# Mutating an antibody Fv against a Cytophagales nucleotidyltransferase

The starting design is an antibody Fv that has no reliably modelled position on its target, a nucleotidyltransferase from Cytophagales (possibly just one domain of it). All structures and binding outcomes here come from computation, not experiment.

Target sequence: MAYDDPNHNVFEIFKRNAVEYMVVGGFAVSYYGDYRKSKTASGHELDKPDLDFWYNPSYENYYRLLNALQELGRDVTRYRDDPAPSPKKSVFKYEFDDYTLDVLPIIKASLKFWEAYTRRKVIEQNGIEIPFISLDDLIQDKQAMGRQKDLADIENLKRNNPPQVS

Starting design: VH: EVKLVESGGDLVKPGGSLKLSCAASGFTFSEYPTSWVRQTPDKRLEWVATISAARRKTYYPDSVKGRFTISRDNAKNTLYLQMSSLKSEDTAMYYCARYDYTYGPTLEYWGQGTTVTVSS VL: DIELTQSPSSLTVTAGEKVTMSCKSSQSFDDDGDDDDLITWYQQKPGQPPKLLIYWDSTRASGVPDRFTGSGSGRDFTLTISSVQAEDLAVYYCQNHVRLPFTFGAGTKLELK

Here is the predicted structure of the unmutated complex.
């Protein structure tokens, strides 16, 4: 399968290019809500996942991101050709055969990237490292979005991940 | 082995015109934005012009806007600076410089320069 | 336009000494109080073109010895040479590479005894 091949896997390519990022959004909700809890989940597979990456919008990481996107086969010439880019305002949206990819410099929660990054949850699946936003930060982002769907996600996340006491 | 060689510097009278060239080799010239930077006799560096790789966008400081035109011929691997309405303040060593994509819009490769003198 | 003020204009030191030179921007770039990487440093030895030394305030270009350290934030940036070598005789320039026009400081000349 294309995303299982380390040479073509988006997570391996981002790691190989040293991109500072975290998985957010629906794929992170699926990880915390479904993967950890359900061995009796339906036999139906995801047709095409939607991946949302929150990236560190520094200039250095921006060019690491461009290198990764180029390795994924995307034409980044117009971004490299810009002598004064604005990483903090740069959003990348791509459709691949096996997934869609949104790469965002900001999320709705009022979180600093570096602080959230130290809390990230790095999970290994089939030898491939996936850096997820922390559960607490994911809930904060869903609270800040505030749509009915997001509130339902919060309840599901809290139900499946009861808080730990000190 | 990236190489940039400037030429065309000369002595010119005020109000005159001059065209500088920069021959590029050792890299795929058409894929890189390139710039002119000048160094005046008092050793100050001044950015003069930048052109995108695809020749779609050009950029200038106010000091030369309307008088200087940057251009490129990707088939000949050559960058140009057309200068007109020259002033004594334009007296300088003119460098051609190229971006380094690995590190962003920084000028990693510079030529040896060509001297323009504007004097009566 | 961003003006970059470099100080001192010149330094005379002996080999092995630590030197620090300053680059101050006329404008702050802190929208969010986070890392806005604004300054590139160049080294120019006599009779040579400028050479890229430090970019993104603190990242050394390829082949630059680790005795060169860039730092700073907001409006105040420094270049430090921890133990000056004979080959470090040069003029050092800072540049704004983020906002058009891409302005340079006037330079700091380093001389060795």
């Amino acid at each position: 399968m294309a995303y299982d091949d380390p040479n073509h896997n988006v997570f391996e390519i981002f790691k190989r290019n040293a991109v500072e990022y975290m998985v957010v959004g629906g794929f992170a909700v699926s990880y915390y809500g479904d993967y950890r809890k359900s061995k009796t989940a339906s036999g139906h597979e995801l047709d095409k996942p939607d991946l949302d990456f929150w990236y560190n919008p520094s200039y250095e990481n921006y060019y690491r991101l461009l290198n990764a996107l180029q390795e994924l086969g995307r034409d980044v010439t117009r971004y490299r050709d810009d002598p004064a880019p604005s990483p903090k305002k740069s959003v990348f949206k791509y459709e691949f055969d096996d997934y869609t990819l949104d790469v965002l410099p900001i999320i709705k929660a009022s979180l600093k990237f570096w602080e959230a990054y130290t809390r990230r949850k790095v999970i290994e699946q089939n030898g491939i490292e996936i850096p997820f936003i922390s559960l607490d930060d994911l809930i904060q982002d869903k609270q800040a979005m505030g749509r009915q769907k997001d509130l339902a996600d919060i309840e599901n996340l809290k139900r499946n991940n009861p808080p730990q006491v000190s | 082995e990236v190489k940039l060689v400037e030429s065309g510097g000369d002595l010119v009278k005020p109000g005159g015109s001059l065209k500088l060239s920069c021959a590029a080799s050792g890299f795929t010239f058409s894929e890189y934005p390139t710039s002119w930077v000048r160094q005046t006799p008092d050793k100050r560096l001044e950015w003069v012009a930048t052109i995108s790789a695809a020749r779609r966008k050009t950029y200038y400081p106010d000091s030369v806007k309307g008088r200087f035109t940057i251009s490129r011929d990707n088939a000949k691997n050559t960058l140009y600076l057309q200068m007109s309405s020259l002033k004594s303040e334009d007296t300088a060593m003119y460098y051609c410089a190229r971006y380094d994509y690995t590190y962003g819009p920084t000028l990693e490769y510079w030529g040896q320069g060509t001297t323009v003198t504007v004097s009566s | 336009d961003i003006e970059l003020t470099q100080s001192p204009s010149s330094l005379t030191v002996t080999a092995g000494e630590k030197v620090t030179m300053s680059c101050k921007s006329s404008q702050s770039f802190d929208d969010d109080g986070d890392d806005d990487d604004l300054i590139t440093w160049y080294q120019q030895k006599p009779g040579q073109p400028p050479k890229l030394l430090i970019y993104w305030d603190s990242t050394r270009a390829s082949g630059v010895p680790d005795r060169f350290t860039g730092s700073g934030s907001g409006r105040d940036f420094t270049l430090t040479i921890s133990s000056v070598q004979a080959e470090d005789l040069a003029v050092y320039y800072c540049q704004n590479h983020v906002r058009l026009p891409f302005t340079f400081g006037a330079g700091t000349k380093l001389e060795l005894k």

Residues are numbered sequentially along each chain, and the binder's are marked VH or VL. Each design is built on and compared with the best so far, called the working design.

## VL H97P

What happens when proline replaces a histidine in CDR-L3?

Predicted binding is improved. The Fv now takes up a defined position, with VL P97 just grazing target P83. So faint a contact hardly explains the gain, but proline restricts the backbone and may hold the loop in a useful shape. This becomes the working design.

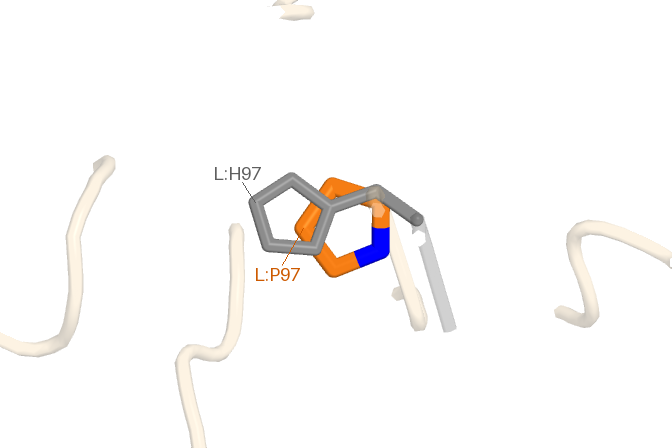
VL H97P, with no target residue near enough to draw; close-ups show the old side chain in gray, the new one in orange and target residues in blue. In every panel, a dashed line is a polar contact in that particular model; only those that persist from model to model count as bonds in the text.

## VH A53S

Does adding a hydroxyl to this CDR-H2 alanine make a difference?

Predicted binding is unchanged. Serine keeps the alanine's backbone hydrogen bond to target D81 and adds one from its side chain. Elsewhere, VL D34 loses its salt bridge with target K88, which may offset the gain. The mutation is not kept.

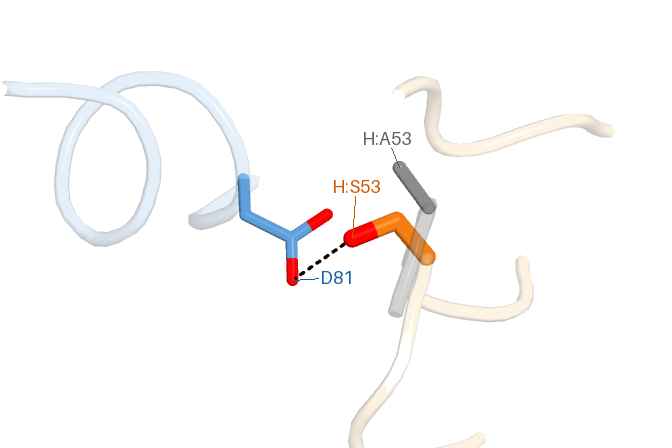
VH A53S beside target D81.

## VH Y101F/P105M

How does CDR-H3 respond to phenylalanine for tyrosine together with methionine for proline?

The pair is predicted to be damaging. In the working design, VH Y101 rests against target R80 and VH P105 against target Y63, whereas the mutant cannot be placed reliably. The missing hydroxyl or the loss of proline's rigidity could be responsible. Neither mutation is carried forward.

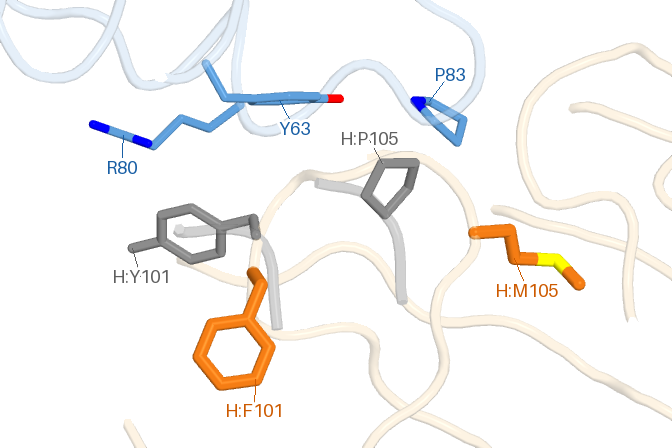
VH Y101F/P105M with target Y63, R80 and P83.

## VH P105L/T106L

What about leucines at two adjacent CDR-H3 positions?

This design is predicted to bind more weakly and is dropped. Beforehand, VH P105 lies against target Y63 and VH T106 has no lasting contact; afterwards, no dependable binding mode emerges. Both designs that replace VH P105 fare worse, suggesting that its ring shapes the loop, although each includes another mutation.

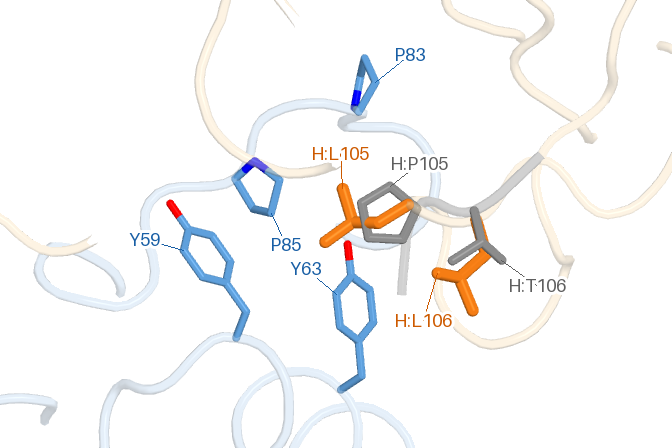
VH P105L/T106L with target Y59, Y63, P83 and P85.

## VL W56H

What follows from exchanging the CDR-L2 tryptophan for histidine?

Predicted affinity decreases. VL W56 spreads across target Y59, E60 and Y63 on a helix, and with histidine the Fv's placement becomes uncertain. The smaller, more polar ring probably cannot cover the same surface. Tryptophan stays.

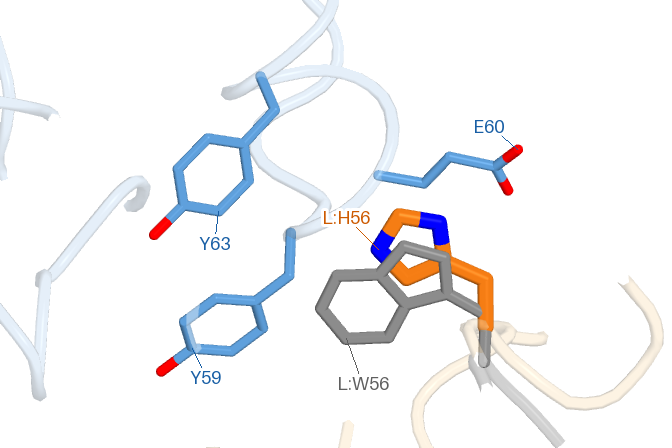
VL W56H with target Y59, E60 and Y63.

## VH S52H

How does histidine fare in place of a CDR-H2 serine?

It is predicted to be harmful, so serine remains. VH S52 hydrogen-bonds to target D81, while the histidine design yields no trustworthy complex. A stiff ring close to the backbone may fit poorly here, though there are no new contacts to confirm that.

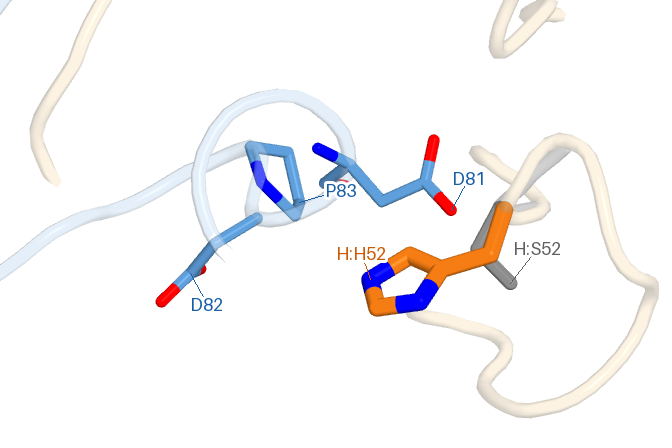
VH S52H with target D81, D82 and P83.

## VH P33L

What is the effect of turning the CDR-H1 proline into leucine?

Predicted affinity increases. VH P33 sits against target D81, and leucine keeps that contact while also reaching target P83. Nonpolar packing against the target's proline ring plausibly explains the gain, which comes even though VL D34 loses its salt bridge with target K88. VH P33L joins VL H97P in the working design.

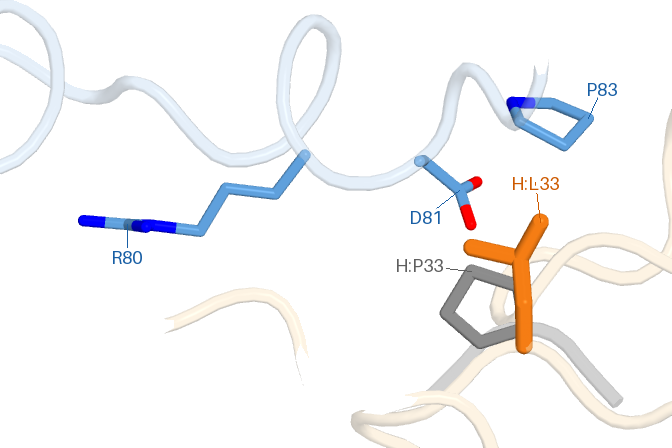
VH P33L with target R80, D81 and P83.

## VL D34E

Does it matter if this CDR-L1 acid grows by one carbon?

The mutation is predicted to be tolerated, without benefit. VL D34 has no persistent contact in the working design, and glutamate only brushes target K88 and W114. Hydrogen bonds appear from VH S52 to target D81 and from VL T59 to target E60, but bring no overall gain. Aspartate is retained.

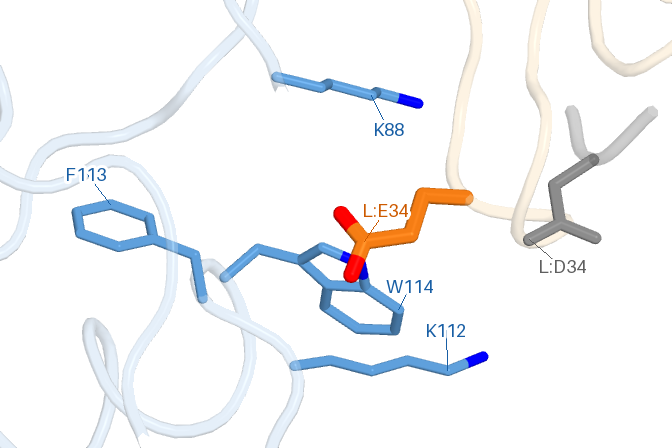
VL D34E, with the old binder laid onto the new pose, near target K88, K112, F113 and W114.

## VL P97L

How does leucine compare with the proline introduced into CDR-L3?

Predicted binding is reduced. Proline grazes target P83, and leucine grazes both P83 and A84, but the Fv shifts. VH P105 gains contact with target Y59, while packing is lost between VH T50 and target P83, VL W56 and target Y63, and VL L100 and target A84.

Proline stays. Its advantage over both histidine and leucine suggests that it helps position the rest of the interface.

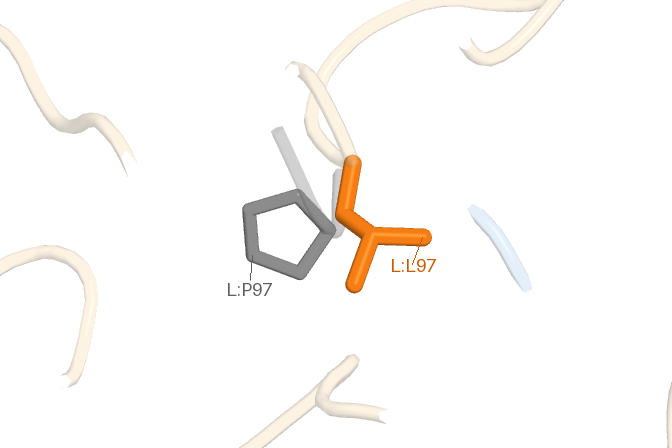
VL P97L, with no target residue close enough to be shown.

## VH S52R

What does a long, positively charged side chain do at this CDR-H2 position?

It is predicted to be harmless, but no better. Serine only skims target D81 in the working design. Arginine hydrogen-bonds to that residue's backbone, lies along target D81 and D82, and forms a salt bridge with the latter.

The cost of ordering and desolvating arginine may cancel these gains, and it is not adopted. Its tolerance suggests that size alone does not explain the histidine result.

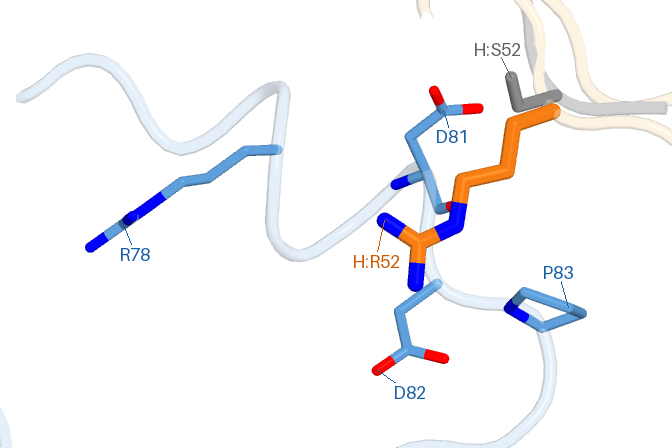
VH S52R with target R78, D81, D82 and P83.

## VH Y103V/VL L38V

What comes of placing valine in both CDR-H3 and CDR-L1?

The combination is predicted to be advantageous. Before and after, VH position 103 lightly touches target Y63 and VL position 38 presses against target Y59. The differences lie elsewhere: VH S52 regains its hydrogen bond to target D81, and VL D34 and D36 form salt bridges with target K88.

Smaller side chains may let the loops settle more favorably, though neither mutation can be credited alone. Both enter the working design.

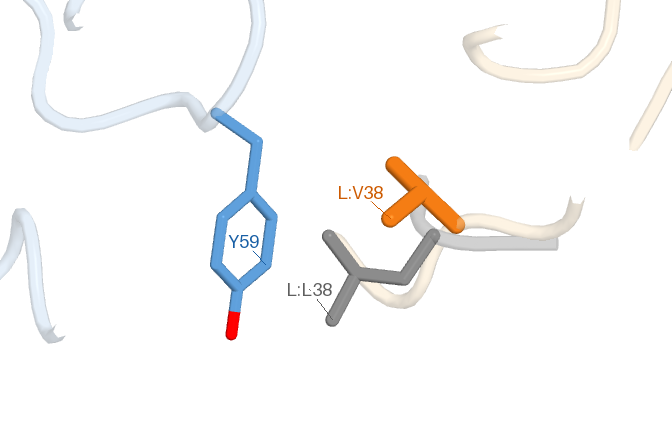
VL L38V beside target Y59.

## VL D34E

With the valines in place, how does glutamate perform in CDR-L1?

Predicted affinity stays about the same. VL D34 now forms a salt bridge with target K88, and the longer glutamate pairs with target K112 instead. Exchanging one lysine partner for another appears to be an even trade, so the working design stands.

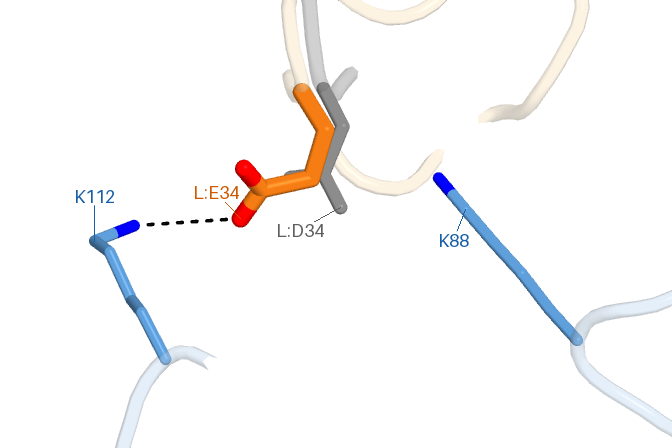
VL D34E with target K88 and K112.

## VL D34Q

What if the same CDR-L1 position loses its charge?

Glutamine is predicted to be tolerated, with no gain, and is not kept. The salt bridge to target K88 gives way to glancing contacts with target K88 and K112, while VL D32 comes to rest against K88. Neighboring acids in the loop may make this particular charge dispensable.

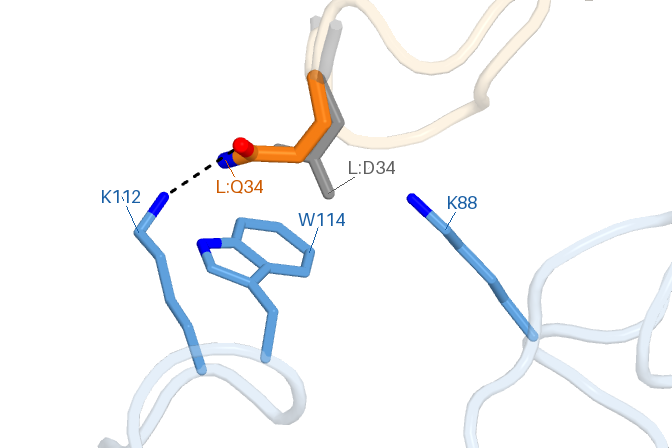
VL D34Q with target K88, K112 and W114.

## VH S52T

How does threonine compare with serine in CDR-H2?

It leaves predicted binding unchanged. Threonine preserves the hydrogen bond to target D81 and adds packing against target D81 and P83. VH A54 and R55 also gain backbone hydrogen bonds to target D81, with VH A54 leaning against it. The contacts do not explain why no benefit follows. Serine stays.

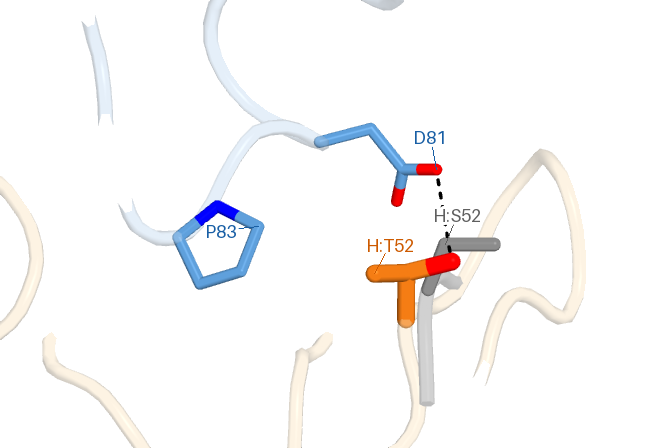
VH S52T with target D81 and P83.

## VH A53S

What does this CDR-H2 serine do in the present working design?

Once more it is predicted to be neutral. The backbone hydrogen bond to target D81 persists and the hydroxyl adds its own, but VH S52 loses its bond to that residue. The neighboring serines may simply substitute for each other. Alanine is retained.

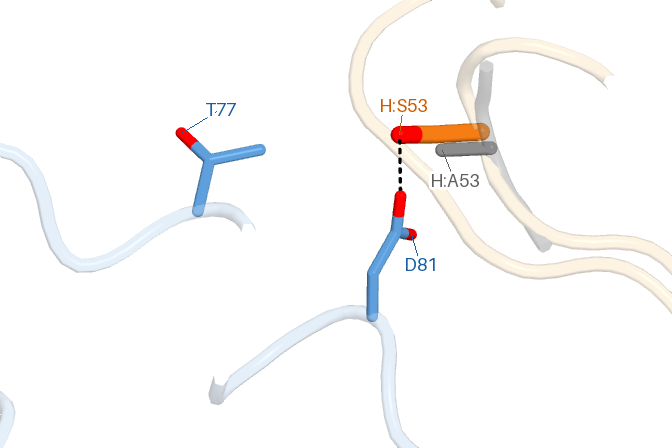
VH A53S with target T77 and D81.

## VL D35S

What results when serine replaces another CDR-L1 aspartate?

Predicted binding is essentially unchanged. Neither residue holds a steady contact with the target, which probably explains the indifference. A new backbone hydrogen bond from VH A54 to target D81 brings no evident advantage, and the mutation is left out.

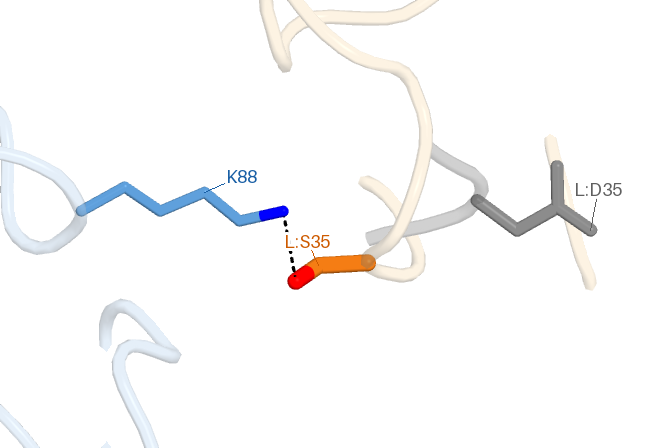
VL D35S with target K88.

## The best design and what the target favors

The best design combines VH P33L/Y103V with VL L38V/H97P. It is predicted to bind far more tightly than the starting design, although confidence in its modelled interface is only moderate.

Final design: VH: EVKLVESGGDLVKPGGSLKLSCAASGFTFSEYLTSWVRQTPDKRLEWVATISAARRKTYYPDSVKGRFTISRDNAKNTLYLQMSSLKSEDTAMYYCARYDYTVGPTLEYWGQGTTVTVSS VL: DIELTQSPSSLTVTAGEKVTMSCKSSQSFDDDGDDDDVITWYQQKPGQPPKLLIYWDSTRASGVPDRFTGSGSGRDFTLTISSVQAEDLAVYYCQNPVRLPFTFGAGTKLELK

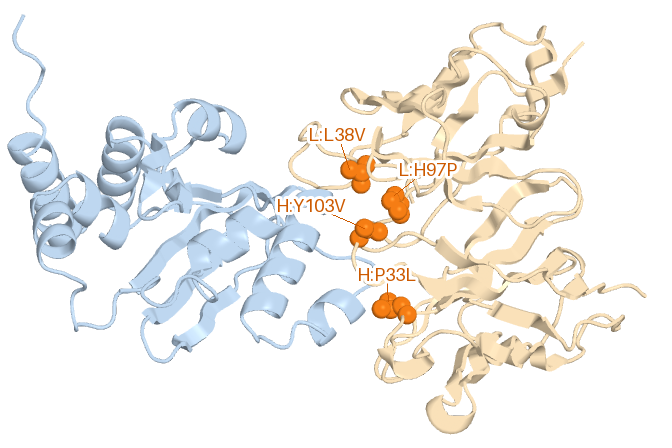
The whole final complex, with the target in pale blue, the binder in pale orange and side chains that differ from the start as orange spheres.

Around target P83 and A84, the predictions favor nonpolar packing. VH L33, T50 and Y59 meet target P83, VL L100 meets target A84, and VL F102 touches both. Leucine does better than proline at VH 33, whereas proline is preferred at VL 97, probably for loop shape. Nearby, target D81 takes hydrogen bonds from VH S52 and the backbone of VH A53. Serine, threonine and arginine all serve at VH 52. VH Y101 lies against target R80 and adds a backbone hydrogen bond.

On the target helix bearing Y59, E60 and Y63, the models favor a broad aromatic side chain, VL W56, accompanied by compact nonpolar ones at VL V38, VL V98 and VH P105. The valines at VH 103 and VL 38 are predicted to be helpful as a pair. Target K88 is met by the acidic VL D30, D32, D34 and D36, although the charge at VL 34 can be spared.

The predictions argue against histidine at VH 52 or VL 56, histidine or leucine at VL 97, and the paired CDR-H3 mutations that remove VH P105. They also give little reason to add further polar contacts around target D81 and D82, since these leave predicted affinity about where it is.